# Reshaping an antibody Fv against a Neobacillus nuclease

The starting design was an antibody Fv modelled against a GIY-YIG nuclease family protein from Neobacillus. All structures and binding outcomes described here came from computation, and none was measured.

Target sequence: MSNSFGNIDNIPSRDLPKKPGVYLLHDKKTGWIYVGGTKNIRSRISVHRSLLHRKKHTNNQLQKAYDKGELFVYVLVVLPSTETKTRIEEIEGYFIKAIPTLFAIDSINLRCND

Starting design: VH: QVQLQQSGAELMKPGASVKISCKATGYNFKSSTMAWVKQRPGHGLEWIGEITIAINLLNYNEKFKGKATFTADTSSNTAYMQLSSLTSEDSAVYYCARQPLLYTYFDYWGQGTTLTVSS VL: DIQMTQTTSSLSASLGDRVTISCRASQDVGSSLNWYQQKPDGTVKLLIYYTSNLQSGVPSRFSGSGSGTDYSLTISNLEQEDIATYFCQQYFDYASTFGGGTKLEIK

Folding the sequences together gives this model.
């Protein structure tokens, strides 16, 4: 179950599921993609938005993308509530490796922290 | 022209297993997810689960865990669903459906496979 | 799981009529709601995705609307080819679920 949501500042929290999953943040200007896994997509995106808004995000590329207003949110998969953190990190890794196949994008630099 | 061609109707006895195929043509098989859907008269449509082809990620509706098993063969662009320990409750029409990645819909459906389970 | 309810299981209308099919979710589905048409021969196709977006190749007499828990599919200028069963689907939360269907017949 995947979805596209738009600019991270414009997404109402209620539009995001409270389930585990793997999400993608896309800097449309540079083509950079950040892939993350979480036990709660809604909470995790909210934390990203808060840190980026306060200019406290530890990922410099994401902070640059946010400051330019080009950071977009996608969900690659929604997972059942029973998924473990270890399994979610494994699935995240599978998605990172498969990004060129999934999107046919010429260059993708991916970095995941949870 | 995207097309999903399913295997033919099956008549099975209780306790058996069956494998339904879904051959995909007209698109990049690895770039999407294949969903499986059950339809019984009076029960509407039920999402059985999905397989994300490129990473072999299987996600099942809890209701169908232990009943359904998904596989895919990327050399033949074919997805499979196996149903085990068949009962009369498994008598239904089964569909495969393509879900393009990052979209919220099933844009192409197979023609359906009728399964009848009877003594 | 999110329950999807189509309270009208069967609907009769005349050619040229405007018909509206309702779908209610047990909780907010974030506009992640689709409509499908199933013809009598079992053929299924996507009509509307994400509440109101018309799929390519679908006639403009089909439209969708709604938000939160309440959604509708509208067919204007009903035609003979519109004889079908119509299903809503939420694709917001695991596991995805469908409405029970609304069978449309022409008088």
């Amino acid at each position: 179950m995947s979805n596209s949501f738009g600019n991270i500042d414009n997404i109402p929290s209620r539009d995001l599921p409270k389930k585990p999953g793997v999400y993608l943040l896309h800097d449309k200007k540079t083509g950079w993609i950040y892939v993350g896994g979480t036990k709660n997509i809604r909470s995790r995106i909210s934390v990203h938005r808060s840190l980026l808004h306060r200019k406290k995000h530890t990922n410099n590329q994401l902070q640059k993308a946010y400051d330019k207003g080009e950071l977009f949110v996608y969900v690659l998969v929604v997972l059942p509530s029973t998924e473990t953190k270890t399994r979610i990190e494994e699935i995240e890794g599978y998605f990172i490796k498969a990004i060129p196949t999934l999107f046919a994008i010429d260059s993708i630099n991916l970095r995941c922290n949870d | 022209q995207v097309q999903l061609q399913q295997s033919g109707a099956e008549l099975m006895k209780p306790g058996a297993s069956v494998k339904i195929s879904c051959k995909a043509t007209g698109y990049n098989f690895k770039s999407s997810t294949m969903a499986w859907v059950k339809q019984r008269p009076g029960h509407g449509l039920e999402w059985i689960g999905e397989i994300t082809i490129a990473i072999n990620l299987l996600n099942y509706n809890e209701k169908f865990k232990g009943k359904a098993t998904f596989t895919a063969d990327t050399s033949s662009n074919t997805a499979y669903m196996q149903l085990s320990s068949l009962t009369s409750e498994d008598s239904a029409v089964y569909y495969c459906a393509r879900q393009p990645l990052l979209y919220t819909y099933f844009d192409y459906w197979g023609q359906g496979t009728t399964l009848t389970v009877s003594s | 799981d999110i329950q999807m309810t189509q309270t009208t299981s069967s609907l009769s209308a005349s050619l040229g009529d405007r018909v509206t099919i309702s779908c209610r979710a047990s909780q907010d589905v974030g506009s992640s709601l689709n409509w499908y048409q199933q013809k009598p021969d079992g053929t299924v196709k996507l009509l509307i995705y994400y509440t109101s977006n018309l799929q390519s190749g679908v006639p403009s007499r089909f439209s969708g609307s709604g938000s939160g828990t309440d959604y509708s599919l509208t067919i204007s200028n009903l035609e003979q080819e519109d004889i079908a069963t119509y299903f809503c689907q939420q694709y917001f939360d695991y596991a995805s679920t469908f409405g029970g269907g609304t069978k449309l017949e022409i008088k």

Numbering is sequential along each chain, and binder residues carry a VH or VL prefix.

CDR-H2 lay against a hydrophobic, largely helical surface that included target I91, Y94, F95 and L102. CDR-H3 reached target Y74, L102 and F103 as well as the target's N-terminal loop. CDR-L3 covered target D15 to P17 and V78 to P80, while VL D28 and VL D93 formed salt bridges with target R14 and K19, respectively.

Each mutant was built on and compared with the reference, meaning the best design so far.

## VL Y91G

VL Y91, a CDR-L3 residue resting against target M1, was replaced with glycine. The mutant scored below the reference. Glycine made no lasting contact, and although VH Y103 and VL Y50 gained contacts with the target's N-terminal loop, these apparently did not make up for the missing ring.

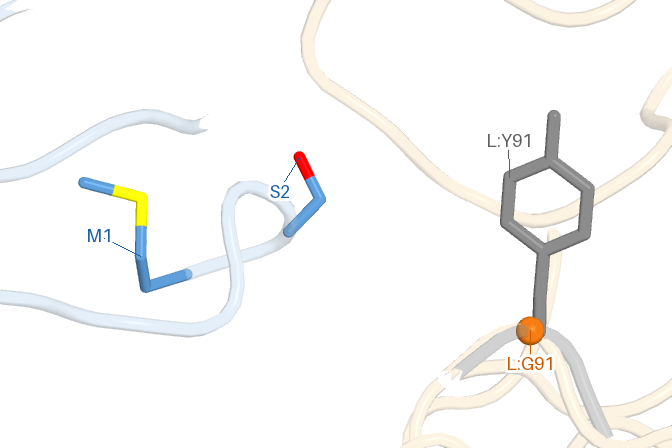
VL Y91G beside target M1 and S2, with the old side chain gray, the new one orange and target residues blue. Each close-up shows one of several predicted models, with close polar atoms joined by dashes; the text follows the consensus of the predictions, so the two can differ.

## VH E50L and VH Q99N

VH E50, which touched target M1 and hydrogen-bonded to its backbone, became leucine, while VH Q99, hydrogen-bonded to target S2, became asparagine. The predicted effect was negative. Neither new residue engaged the target, plausibly because leucine's side chain cannot hydrogen-bond and asparagine has a shorter reach.

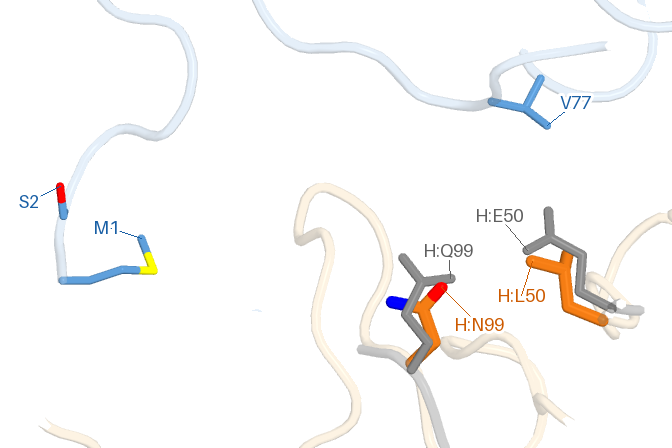
VH E50L and VH Q99N with target M1, S2 and V77.

## VL S31K and VL Y50F

Lysine replaced VL S31 in CDR-L1, which had no stable partner, and phenylalanine replaced VL Y50 in CDR-L2, which grazed target N3. The pair ranked higher and became the reference.

VL F50 lay against target F5, while VL K31 had no persistent contact. Elsewhere, VH Y103 gained target S2 and VL F92 lost target D15. Packing between aromatic rings may have helped, but the two substitutions were not tested apart.

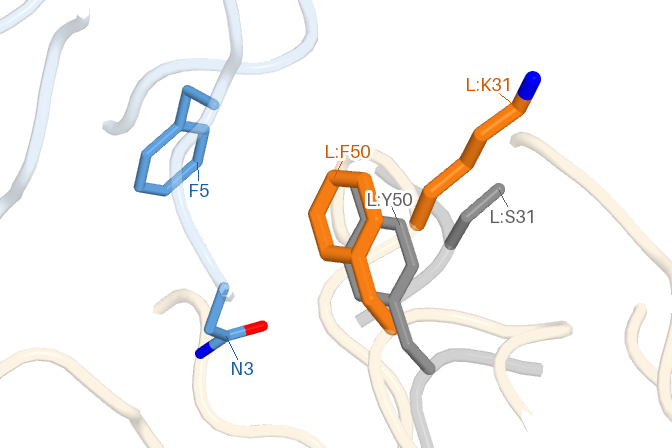
VL S31K and VL Y50F with target N3 and F5.

## VH N59F

VH N59 in CDR-H2, lightly touching target V77 and L79, was changed to phenylalanine. This was predicted to diminish binding sharply. The ring did pack against both residues, and VL Y49 reached target S2, but VL D93 lost its packing against target K19. The extra bulk may have shifted the Fv, a risk even when a side chain suits its hydrophobic neighbors.

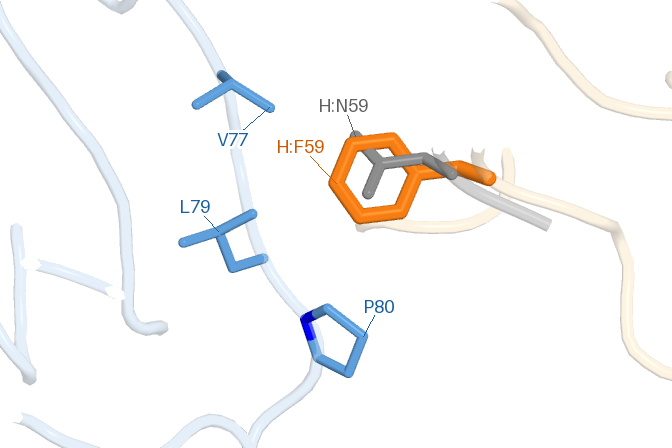
VH N59F with target V77, L79 and P80.

## VL F92V

Valine took the place of VL F92, which covered target L16 and P17. The mutant ranked far lower. Only the contact with target P17 survived, suggesting that a short, beta-branched side chain could not span this patch of loop.

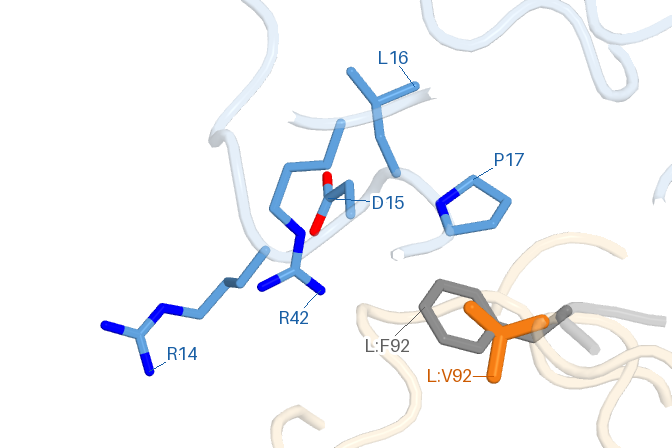
VL F92V with target R14, D15, L16 and P17.

## VL F50L

VL F50, which leaned on target F5, was exchanged for leucine. The mutant scored level with the reference, and phenylalanine was retained. Leucine met target N3 instead, and VL F92 regained target D15, so the aromatic pairing seemed replaceable.

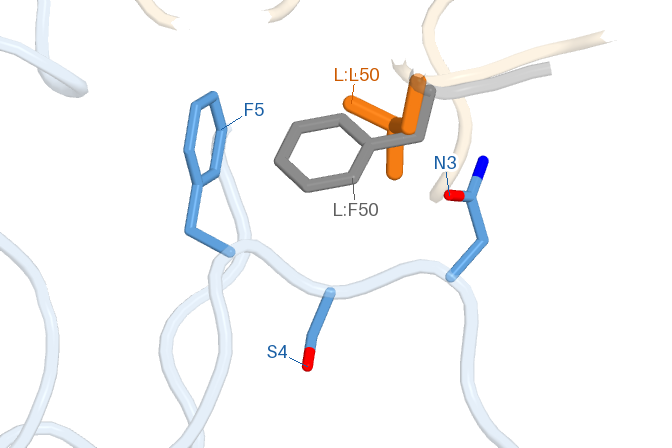
VL F50L with target N3, S4 and F5.

## VL G30R

VL G30 in CDR-L1, which brushed target R14 and D15, became arginine. The substitution was expected to hurt binding badly. The mutant could not be placed reliably on the target, so its contacts were unknown. Crowding, repulsion from target R14 or the loss of glycine's backbone freedom could each have contributed.

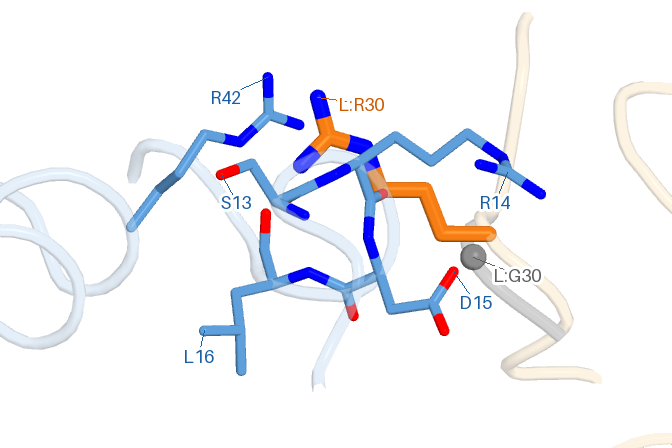
VL G30R overlaid on the reference pose, with target R14, D15 and R42.

## VH L101A and VH Y103L

In CDR-H3, alanine replaced VH L101, which contacted target F95, L102 and F103, and leucine replaced VH Y103, which contacted target S2 and N3. Together they ranked lower. VH A101 kept only target L102, VH L103 kept only target N3, and VL D93 stopped packing against target K19. Thinner coverage of the hydrophobic patch was a likely cost, though either substitution could have been responsible.

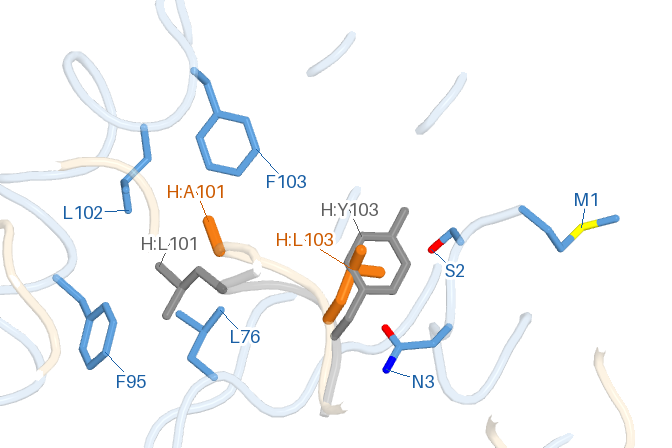
VH L101A and VH Y103L with target S2, N3, F95, L102 and F103.

## VH N28S

VH N28 in CDR-H1 sat against target I105 and was shortened to serine. The predicted effect was neutral, leaving the reference unchanged. The contact disappeared, which suggested that it had contributed little.

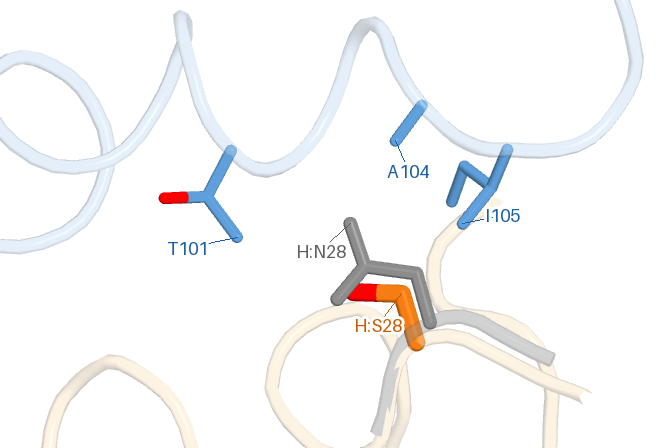
VH N28S with target T101, A104 and I105.

## VL Y91W

VL Y91, which had no consistent target contact in this reference, was enlarged to tryptophan. The mutant scored below the reference. Tryptophan found no partner either, so target contacts did not explain the result.

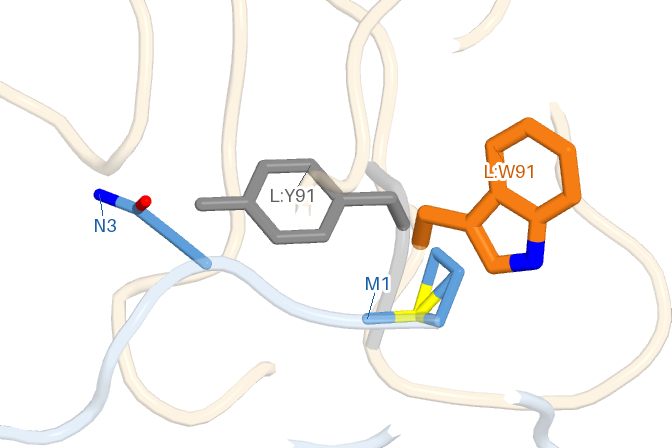
VL Y91W with target M1 and N3.

## VH S31G and VL D93E

VH S31, lying against target L102, became glycine, and VL D93, packed and salt-bridged against target K19, became glutamate. The predicted effect was strongly negative, and no dependable pose emerged. Glycine may have loosened CDR-H1, or the longer acid may have disturbed the salt bridge despite keeping its charge.

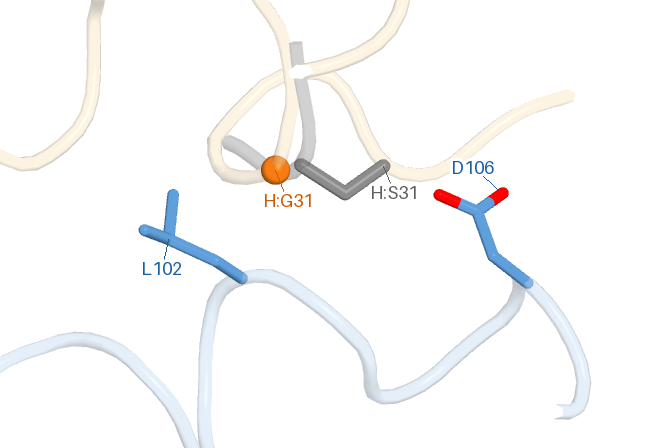
VH S31G overlaid on the reference pose, with target L102 and D106.

## VL L54F and VL Y94F

Phenylalanine replaced both VL L54, which had no regular target contact, and VL Y94, which lay across target V78, L79 and P80. The ranking hardly moved, and neither substitution was kept. VL F54 remained unengaged, while VL F94 held the same partners, suggesting that the ring mattered more than the hydroxyl.

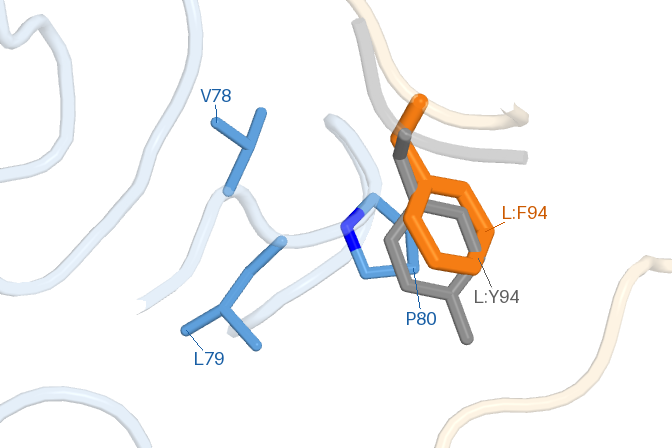
VL Y94F with target V78, L79 and P80.

## VH I55W and VL Y49R

VH I55, nestled against target Y94 and F95, became tryptophan, and the framework residue VL Y49, just within reach of target N3, became arginine. This mutant scored far below the reference and yielded no trustworthy pose. Tryptophan may have been too large for the helix surface, although the new charge could also have been disruptive.

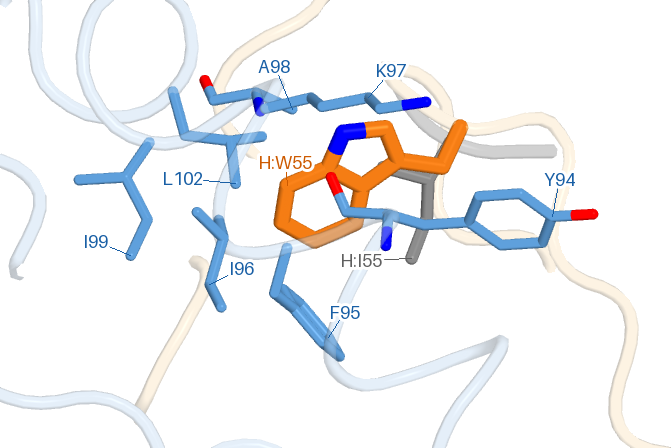
VH I55W overlaid on the reference pose, with target Y94, F95, A98 and L102.

## VH T104R and VL F92L

Arginine replaced VH T104, which had no firm contact in this reference, and leucine replaced VL F92, which covered target L16 and P17. The combination was predicted to boost binding and became the reference.

VH R104 reached the target strand residues V75 and V78, and VL L92 kept both partners, though VL D93 lost its packing against target K19. Arginine's long aliphatic stem can lie along hydrophobic residues, and leucine apparently had the reach that valine had lacked. How the gain was shared remained unresolved.

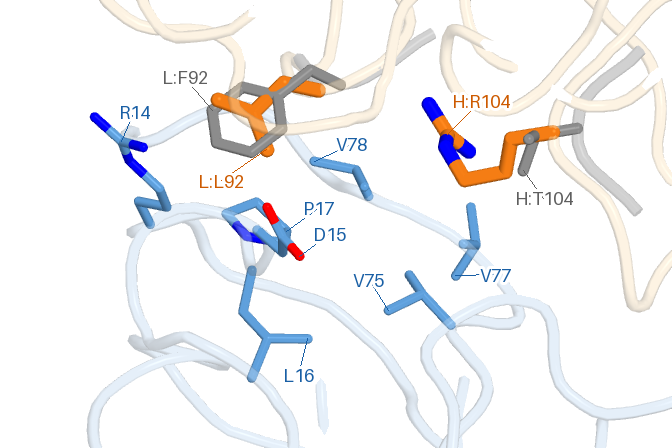
VH T104R and VL F92L with target L16, P17, V75 and V78.

## VL T51A

VL T51 in CDR-L2, which had no sustained contact with the target, was trimmed to alanine. Predicted binding was essentially unchanged, so threonine stayed. Alanine was equally unengaged, and a contact gained between VH L101 and target F95 brought no evident benefit.

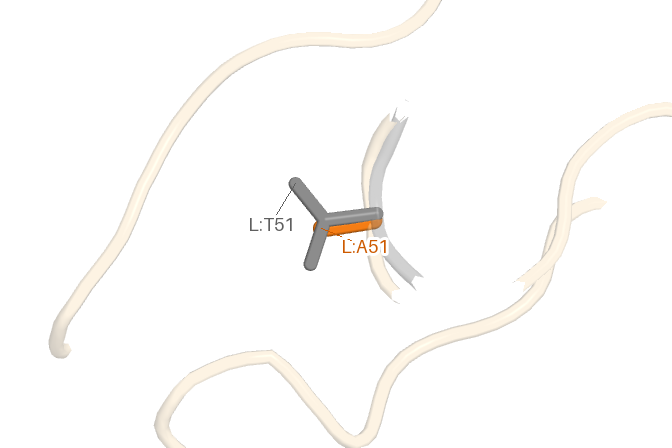
VL T51A, with no target residue close enough to be drawn.

## VL Y91K

VL Y91, still without a stable target partner, was changed to lysine. The mutant ranked higher and became the reference.

Lysine itself made no lasting contact, but the surrounding interface shifted. VH Y103 hydrogen-bonded to target N3, VL K31 hydrogen-bonded to the backbone of target F5, and VH R104 traded target V78 for target F5. The benefit was probably indirect, through the arrangement of the loops. Glycine and tryptophan had both ranked lower here, on earlier references, so neither removing the ring nor adding bulk seemed sufficient.

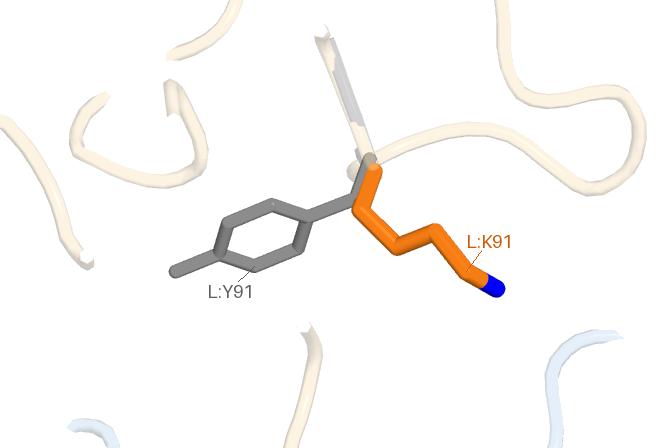
VL Y91K, with no target residue near enough to appear.

## The final design

The best design carried VH T104R with VL S31K, Y50F, Y91K and F92L. It ranked far above the starting design, and its interface was predicted with confidence.

Final design: VH: QVQLQQSGAELMKPGASVKISCKATGYNFKSSTMAWVKQRPGHGLEWIGEITIAINLLNYNEKFKGKATFTADTSSNTAYMQLSSLTSEDSAVYYCARQPLLYRYFDYWGQGTTLTVSS VL: DIQMTQTTSSLSASLGDRVTISCRASQDVGKSLNWYQQKPDGTVKLLIYFTSNLQSGVPSRFSGSGSGTDYSLTISNLEQEDIATYFCQQKLDYASTFGGGTKLEIK

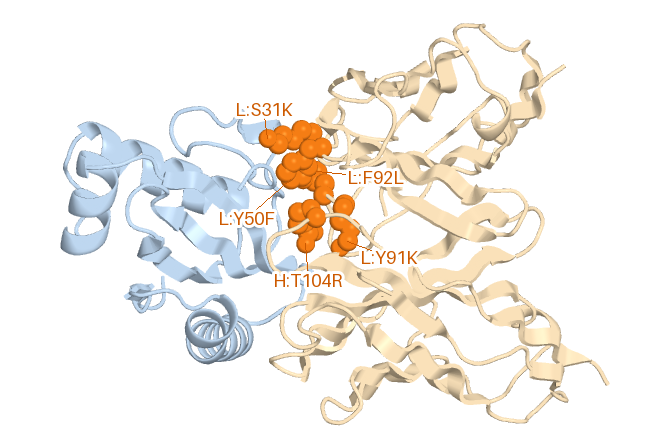
The final complex, with the target pale blue, the binder pale orange and side chains that differ from the start as orange spheres.

## What this target wants from a binder

The predictions favored moderately sized side chains over the target's hydrophobic helical surface. VH T52, A54, I55 and L57, together with VH L101 and L102, covered target I91, Y94, F95, L102 and F103. In CDR-L3, they favored leucine or phenylalanine at VL 92 to span target L16 and P17, and accepted tyrosine or phenylalanine at VL 94 against target V78 to P80. Aspartates at VL 28 and VL 93 paired with target R14 and K19.

Long or aromatic side chains held the target's N-terminal loop in the final model. VH Y103, VH Y105, VL Y49 and VL K31 supplied hydrogen bonds, while VH R104 and VL F50 packed against target F5. Lysine was favored at VL 91 despite having no steady contact of its own.

The predictions disfavored bulky replacements at VH 59 and VL 30, valine at VL 92, and glycine or tryptophan at VL 91. With less certainty about individual positions, the paired mutants also argued against removing the hydrogen bonds of VH E50 and VH Q99, shrinking VH L101 and VH Y103, and combining VH S31G with VL D93E or VH I55W with VL Y49R.